# Designing a nanobody against quinolinate synthase

The target was quinolinate synthase from Clostridium, possibly a single domain of it.

Target sequence: MVCPNLETCPFINNSDEKLKDDIIKYKSKFCNADYEKCARFILSNTTVEVPIDLAPDEIKRLERLMKT

Starting nanobody: QWQLVESGGGLVQAGGSLRLSCTASGFTFIIYKEGWYRQTAGNEREWVAAIYLNGNTKYADSVKGRFTISRDNAKNTVYLQMNSLKPEDTAVYYCAARTVDAELDTAGYLYWGQGTPVTVSS

Predicted starting complex, target first:
């Protein structure tokens, strides 16, 4: 399943060449697969603003943000 | 120990209504999405409806306009109001929750209740 936020997500649409390989891995694991497990997707379905630099696998950071 | 406990199922005639309830208790981790699934004998569980922490709701096409999901945060309870019931709505209805648990390094895992049977007769 493709994440409904794929086209608008600032994290994976970053053109920085240093992040290219990481973005490919995140797309394969989350955006084009099990996006319900992506920290960015989860937080986007709360009332908390999603930080631009929150990575899909940052679960501890996700939990802290959800508790604010 | 955590629990998801469904109630409100039963026998109803076609065109009737039922309200299902799902109460969550004992969870030490965050529930970010709750929903309902249903299952008929010999088939996989079919998604029915979901509600997220921000209040957004989603429905399967087969139930849009007839079913309404809602949440009472004070009671830790999610409801499924089922109107204009049809015989094809006959199934066991399961409450489900998706969670975030930093201690277990898990997100988006799906947890299930035990199910409540609904029979819609002609």
């Amino acid at each position: 399943m493709v994440c409904p936020n794929l086209e608008t997500c600032p994290f994976i649409n970053n053109s920085d060449e240093k992040l290219k390989d990481d973005i490919i891995k995140y797309k394969s694991k989350f955006c084009n697969a099990d996006y319900e497990k992506c920290a960015r997707f989860i937080l986007s379905n709360t009332t908390v603003e999603v930080p631009i630099d929150l990575a899909p696998d940052e679960i501890k950071r996700l939990e802290r943000l959800m508790k604010t | 120990q955590w629990q998801l406990v469904e109630s409100g199922g039963g026998l109803v005639q076609a065109g009737g209504s039922l309200r299902l309830s799902c109460t969550a208790s004992g969870f030490t981790f965050i529930i970010y999405k709750e929903g309902w699934y249903r299952q008929t004998a010999g088939n996989e569980r079919e998604w029915v409806a979901a509600i997220y922490l921000n209040g957004n709701t989603k429905y399967a096409d087969s139930v849009k306009g007839r079913f309404t999901i809602s949440r009472d945060n004070a009671k830790n309870t999610v409801y499924l109001q089922m109107n204009s019931l049809k015989p094809e709505d006959t199934a066991v209805y399961y409450c489900a929750a998706r969670t975030v648990d930093a201690e277990l390094d898990t997100a988006g895992y799906l947890y299930w209740g035990q199910g409540t049977p609904v029979t819609v007769s002609s």

All structures, and the effects of every mutation, were inferred from computer predictions rather than measured.

## CDR2 and its neighbouring loops

Round 1 changed I to M at position 30, N to S at position 54 and R to Y at position 98 of the binder (numbered sequentially, not by an antibody scheme). Predicted binding was weaker, so the starting design remained the template, the best design so far. Binder I30 had rested on target M66 and K67, and binder R98 on target E36. Binder N54 had lain against target N45 and T46, with a backbone-to-backbone hydrogen bond to N45. The variant could not be placed reliably, leaving its contacts unknown.

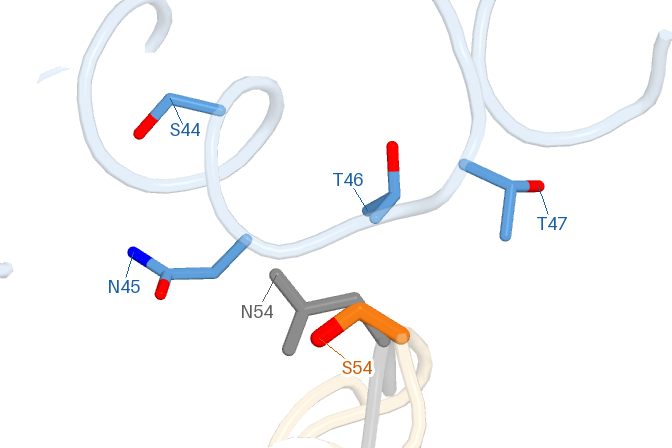
N to S at binder position 54, with the old side chain gray, the new one orange and target S44, N45, T46 and T47 blue. Each close-up shows one of several predicted models, with close polar atoms joined by dashes; the discussion ignores those that don't recur across predictions.

In round 2, L to W at position 53 came with R to K at position 98. The variant was predicted to bind worse and was dropped. Binder L53 had touched target T46, where tryptophan may have been too bulky, while lysine kept the positive charge that had lain beside target E36. With no dependable model of the complex, neither mutation could be singled out.

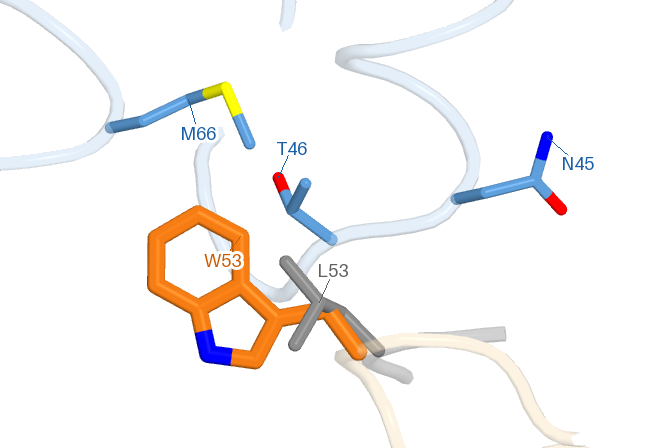
L to W at binder position 53, with target N45, T46 and M66.

Round 3 paired I to M at position 30 with N to L at position 54. Predicted binding weakened, and the template stood. Leucine removed a polar amide beside target N45 and T46, and methionine put a more flexible chain at the position facing target M66. Either could have mattered, but the new contacts were unresolved.

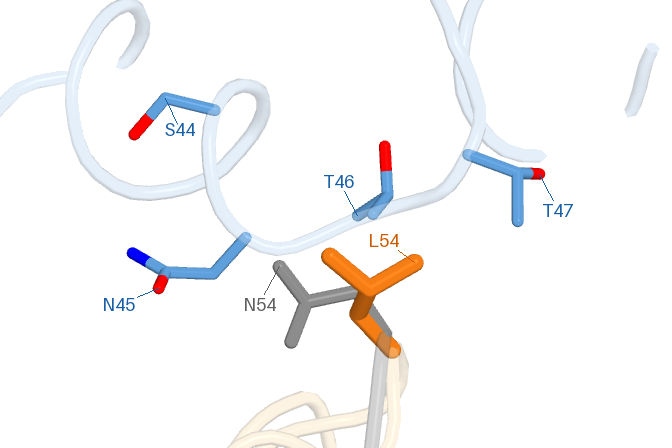
N to L at binder position 54, beside target S44 through T47.

Round 4 changed Y to I at position 32 and Y to M at position 52. This design was predicted to bind far worse and was discarded. Binder Y32 had hydrogen-bonded to target E36, including its backbone, and leaned on target I42. Binder Y52 had covered target F41 and N45. Tyrosine offers both a flat ring and a hydroxyl, and losing these plausibly hurt, although the variant had no clear placement.

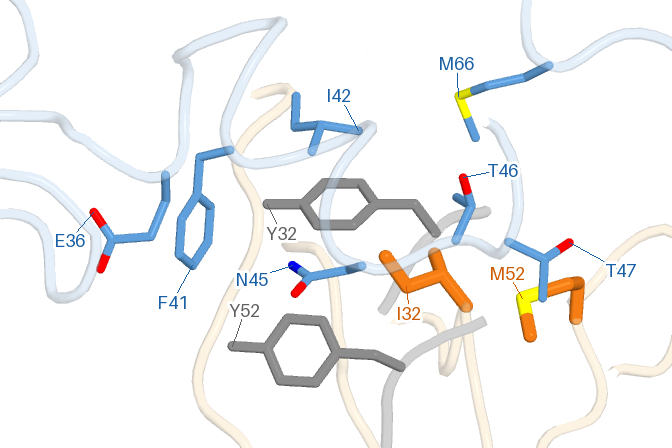
Y to I at binder position 32 and Y to M at position 52, with target E36, F41, I42 and N45.

Round 5 combined N to R at position 54, N to D at position 56 and G to P at position 108. Predicted binding was much weaker, and none was kept. Binder N54 had sat closely against target N45, which binder N56 only brushed, while binder G108 had grazed target E36, K37 and I42. The new charges or proline's restricted backbone may have disturbed the loops, but no trustworthy arrangement emerged.

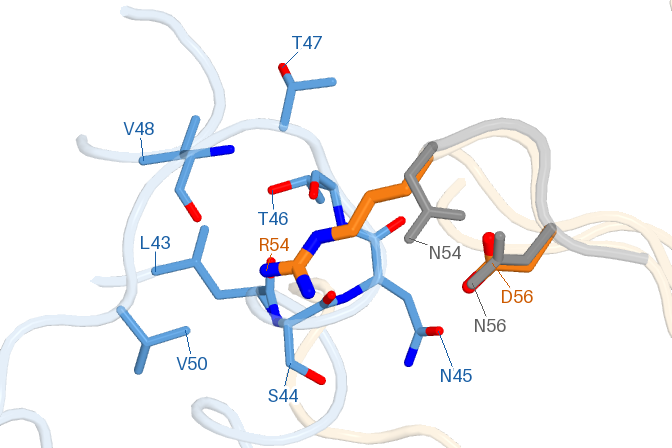
N to R at binder position 54 and N to D at position 56, overlaid on the template's pose near target S44, N45 and T46.

## CDR3, the tyrosines and the target helices

The mutations of round 6 were A to R at position 102, D to V at position 105 and A to L at position 107. They weakened predicted binding and were set aside. Binder A102 had nestled against target K60 and E63, its backbone hydrogen-bonded to E63. Binder A107 had touched target I59, as had binder D105, faintly. The new geometry was uncertain, though larger side chains may have crowded this stretch.

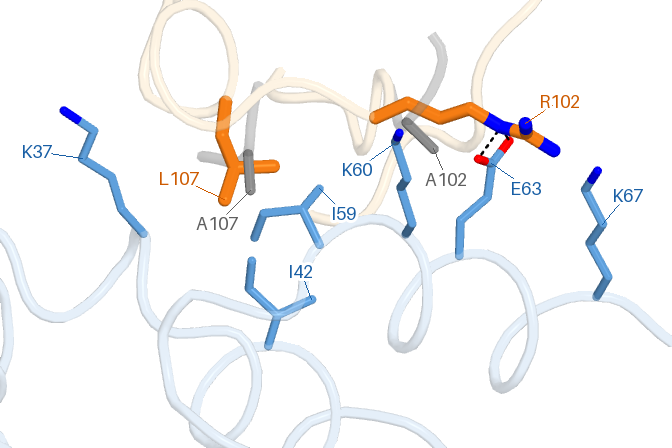
A to R at binder position 102 and A to L at position 107, with target I59, K60 and E63.

Round 7 changed Y to V at position 32, Y to T at position 52 and D to R at position 101. The variant was predicted to bind far worse, leaving the template unchanged. Binder D101 had been near the similarly negative target E63, so reversing its charge could in principle have helped. However, both rings facing target F41 and I42 were also removed, and without a credible pose the arginine's own effect stayed unknown.

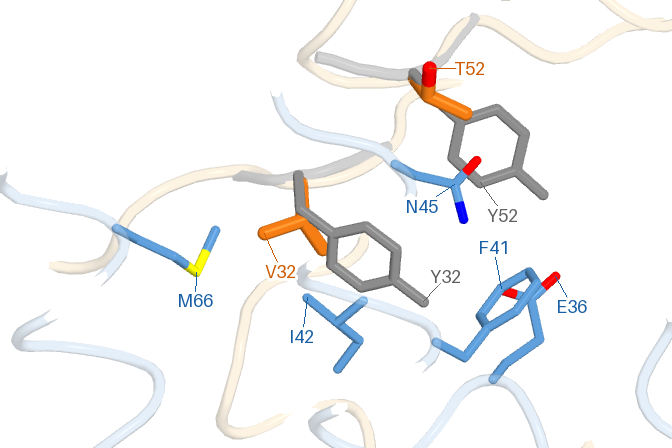
Y to V at binder position 32 and Y to T at position 52, overlaid on the template's pose with target E36, F41, I42 and N45.

Round 8 combined V to L at position 100, A to G at position 107 and G to L at position 108. Predicted binding was stronger, and this design became the template. Where glycine had hardly reached the target, binder L108 now lay against target K37, I42 and I59. Binder L100 kept valine's contacts with target L62 and E63 but not I42 and M66, and binder G107 only skimmed target I59.

Elsewhere, binder Y32 lost its hydrogen bonds to target E36 and binder K33 stopped packing against it, while binder Y52 gained a hydrogen bond to it. Binder N56 and the backbone of binder L53 formed hydrogen bonds with target N45. Covering two hydrophobic isoleucines with leucine was a plausible source of the gain, but no mutation was tested alone.

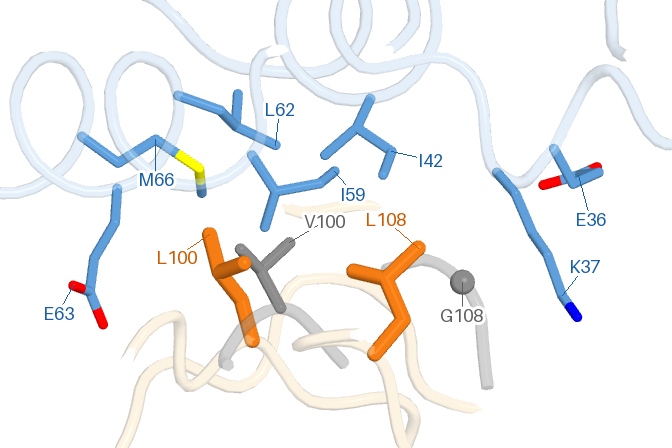
V to L at binder position 100 and G to L at position 108, with target K37, I42, I59, L62 and E63.

Round 9 introduced I to V at position 30, Y to F at position 32 and L to F at position 100. Predicted binding fell sharply, so the round 8 template stayed. Valine shortened the side chain facing target M66 and K67, and binder position 32, beside target I42, lost its hydroxyl. A ring at binder position 100 may also have fitted poorly against target L62 and E63. The variant's placement was too uncertain to tell.

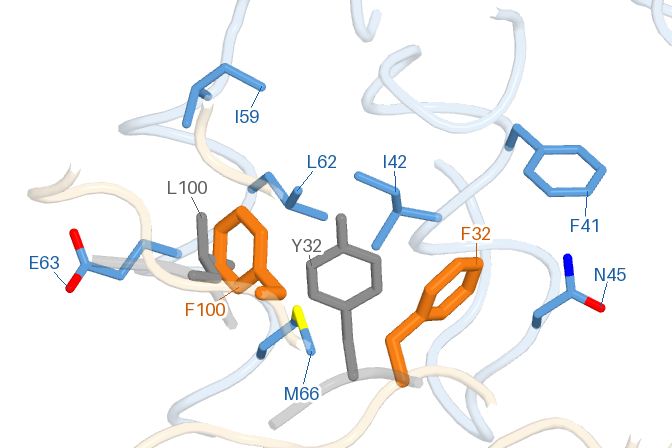
L to F at binder position 100 and Y to F at position 32, with target I42, L62, E63 and M66.

In round 10, Y to D at position 52 accompanied L to T at position 108. The pair gave far weaker predicted binding and was dropped. No reliable complex emerged, but aspartate replaced a ring lying on target F41 and N45 with a charge that target E36 might repel. Threonine also offered less hydrophobic surface for target I42 and I59.

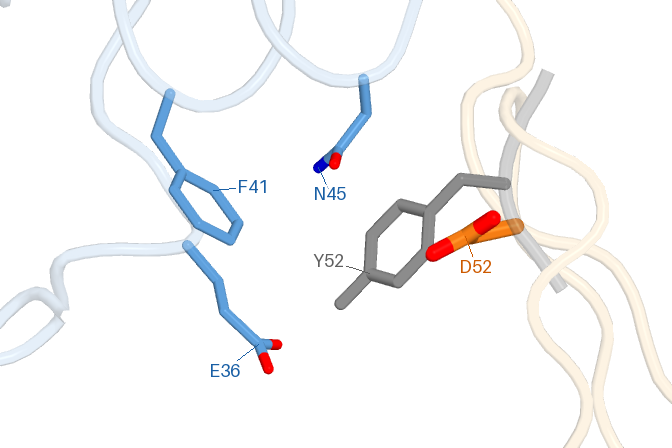
Y to D at binder position 52, with target E36, F41 and N45.

Round 11 changed I to T at position 30, Y to F at position 32 and A to V at position 102. The design was predicted to bind much worse and was not kept. Its contacts could not be established. Threonine may have suited target M66 less than isoleucine did, and branched valine may have crowded alanine's place against target I59, K60 and E63. Binder F32 had now appeared in two large losses, though never alone.

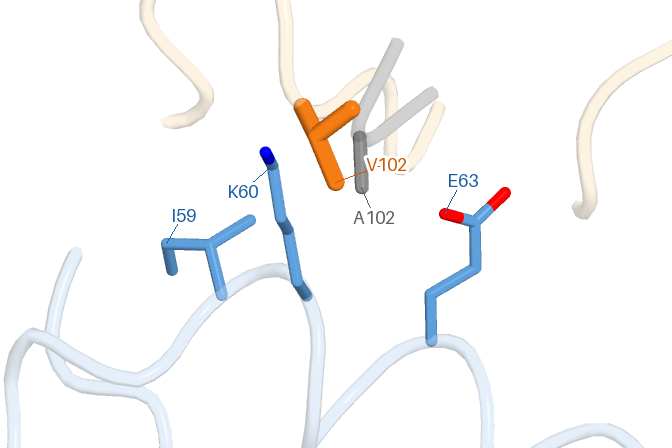
A to V at binder position 102, with target I59, K60 and E63.

Round 12 paired L to V at position 100 with A to S at position 102. Predicted binding was weaker, and the template was retained. Binder V100 still met target L62 and E63. Binder S102 preserved alanine's contacts and added a hydrogen bond to target E63. The contacts did not explain the loss, a reminder that an extra hydrogen bond need not improve a design.

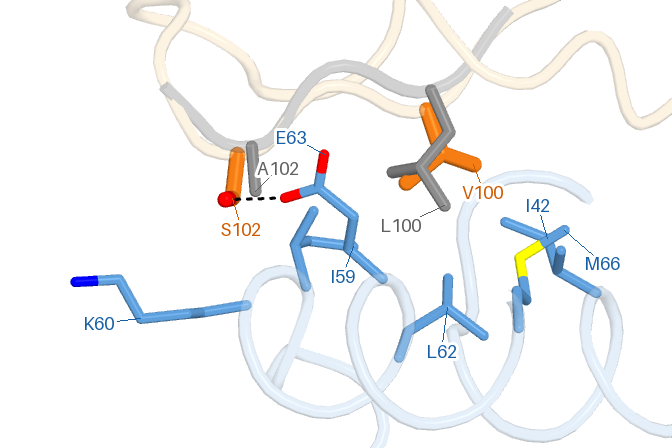
A to S at binder position 102 and L to V at position 100, with target I59, K60, L62 and E63.

Round 13 changed A to K at position 102 and L to Y at position 108. Far weaker predicted binding ruled this variant out. Binder K102 only grazed target E63, without alanine's packing or backbone hydrogen bond. Binder Y108 touched and hydrogen-bonded to target K37 but lost leucine's contacts with target I42 and I59. Binder D101 was also no longer close to target E63, suggesting that the larger residues had displaced the loop.

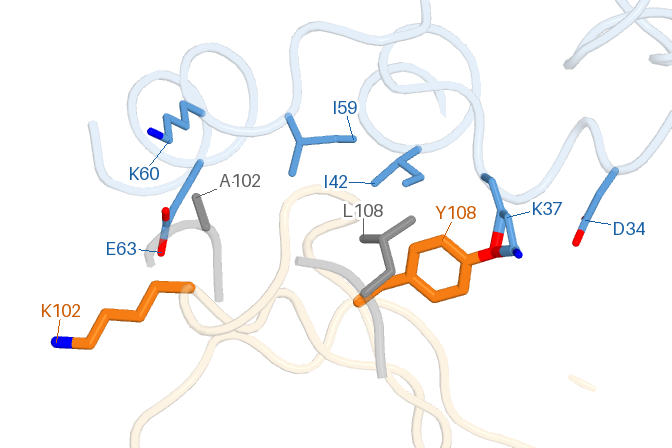
L to Y at binder position 108 and A to K at position 102, with target K37, I42, I59 and E63.

## The CDR2 tip and the flanks of CDR1 and CDR3

Round 14 combined N to S at position 54 with L to M at position 108. The variant was predicted to bind far worse and was discarded. Serine may have covered target N45 and T46 less fully, and flexible methionine may have matched target I42 and I59 less well than leucine. No settled pose was available to check either idea.

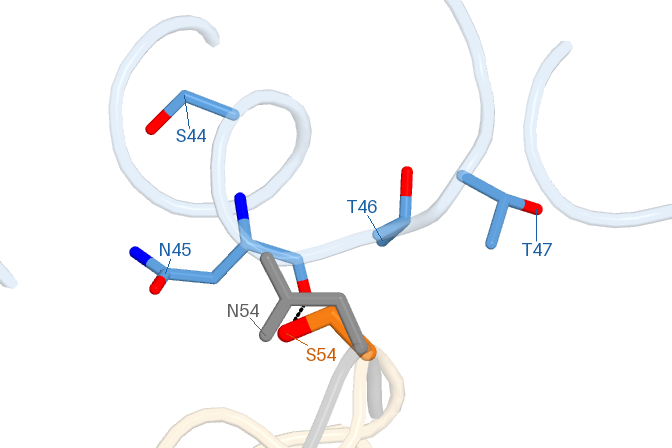
N to S at binder position 54, near target S44, N45, T46 and T47.

Round 15 introduced L to K at position 53 and T to K at position 106. Predicted binding declined, and neither was carried forward. Binder K53 still touched target T46 and reached target M66, but the backbone hydrogen bond to target N45 was gone. Binder K106 lost threonine's faint contact with target I59. The missing bond, or a charge beside hydrophobic methionine, may have been costly.

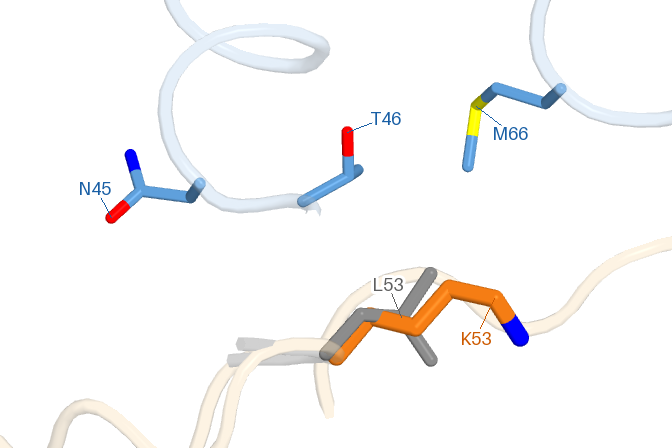
L to K at binder position 53, with target N45, T46 and M66.

Round 16 changed F to S at position 29 and R to Y at position 98. The design was predicted to bind better and became the template. Neither position held a lasting target contact in the round 8 template or in this variant, so any explanation, such as altered loop shape, was indirect. The same tyrosine had been part of the loss in round 1, with different partners and a different template.

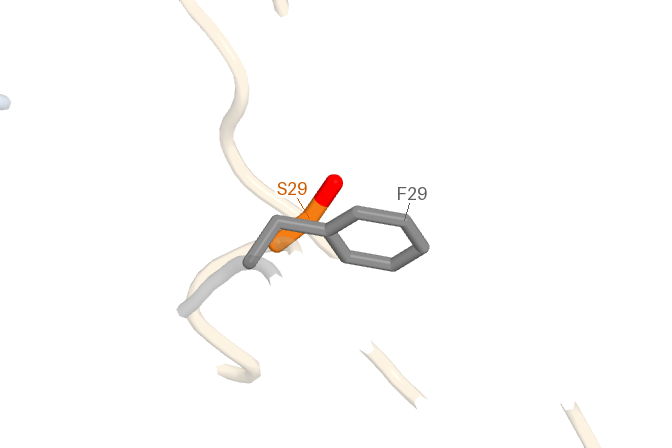
F to S at binder position 29, with no target residue near enough to draw.

Round 17 paired L to V at position 100 with L to E at position 110. Predicted binding strengthened, and both were kept. Binder V100 retained contact with target E63 and exchanged target L62 for M66, while binder position 110 had no stable contact before or after. Since V100 had also appeared in the loss in round 12, valine could not be called better in itself.

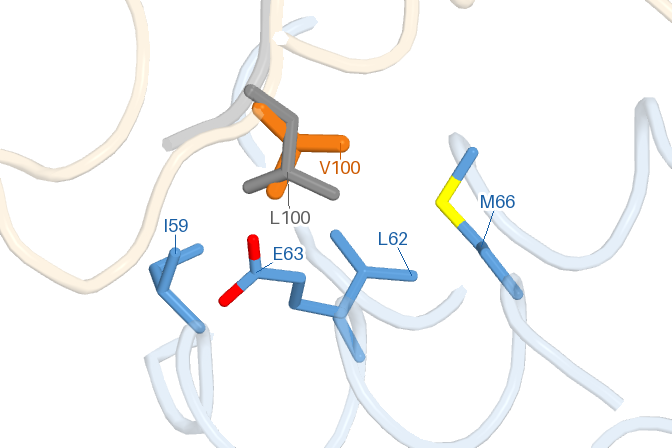
L to V at binder position 100, with target I59, L62, E63 and M66.

## The whole interface

The round 17 design was the best overall, predicted to bind far better than the start, with moderate confidence in its modelled interface. It carried the new binder residues S29, Y98, G107, L108 and E110, while position 100 had returned to valine.

Final nanobody: QWQLVESGGGLVQAGGSLRLSCTASGFTSIIYKEGWYRQTAGNEREWVAAIYLNGNTKYADSVKGRFTISRDNAKNTVYLQMNSLKPEDTAVYYCAAYTVDAELDTGLYEYWGQGTPVTVSS

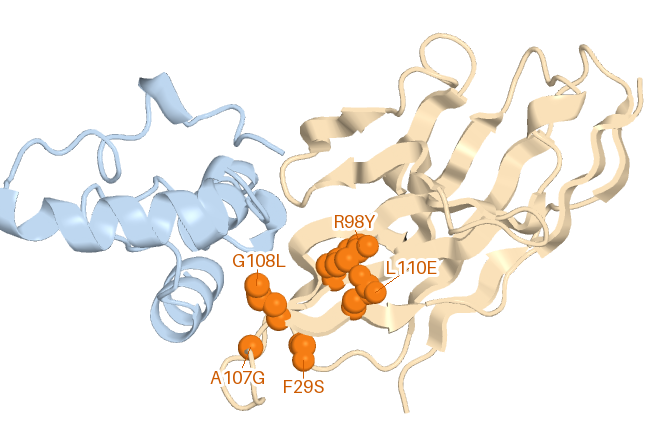
The final complex, with the target pale blue, the binder pale orange and side chains that differ from the start as orange spheres.

Because mutations always came in groups, the preferences at single positions remained inferences. In CDR3, the predictions favored leucine at binder position 108 against target K37, I42 and I59, valine or leucine at binder position 100 beside target E63, and a small alanine at binder position 102, its backbone bonded to that same glutamate.

In the other loops, they favored keeping hydrophobic binder I30 on target M66 and K67, and aromatic binder Y32 and Y52 on target I42 and F41. Target E36 took a hydrogen bond from binder Y52 and salt bridges from binder K33 and K58, two lysines that were never varied. Binder L53 and the neutral, polar N54 and N56 supplied packing and hydrogen bonds around target N45 and T46.

The predictions disfavored designs that replaced binder I30, Y32, Y52, L53 or N54, enlarged A102, or put proline, threonine, tyrosine or methionine at position 108.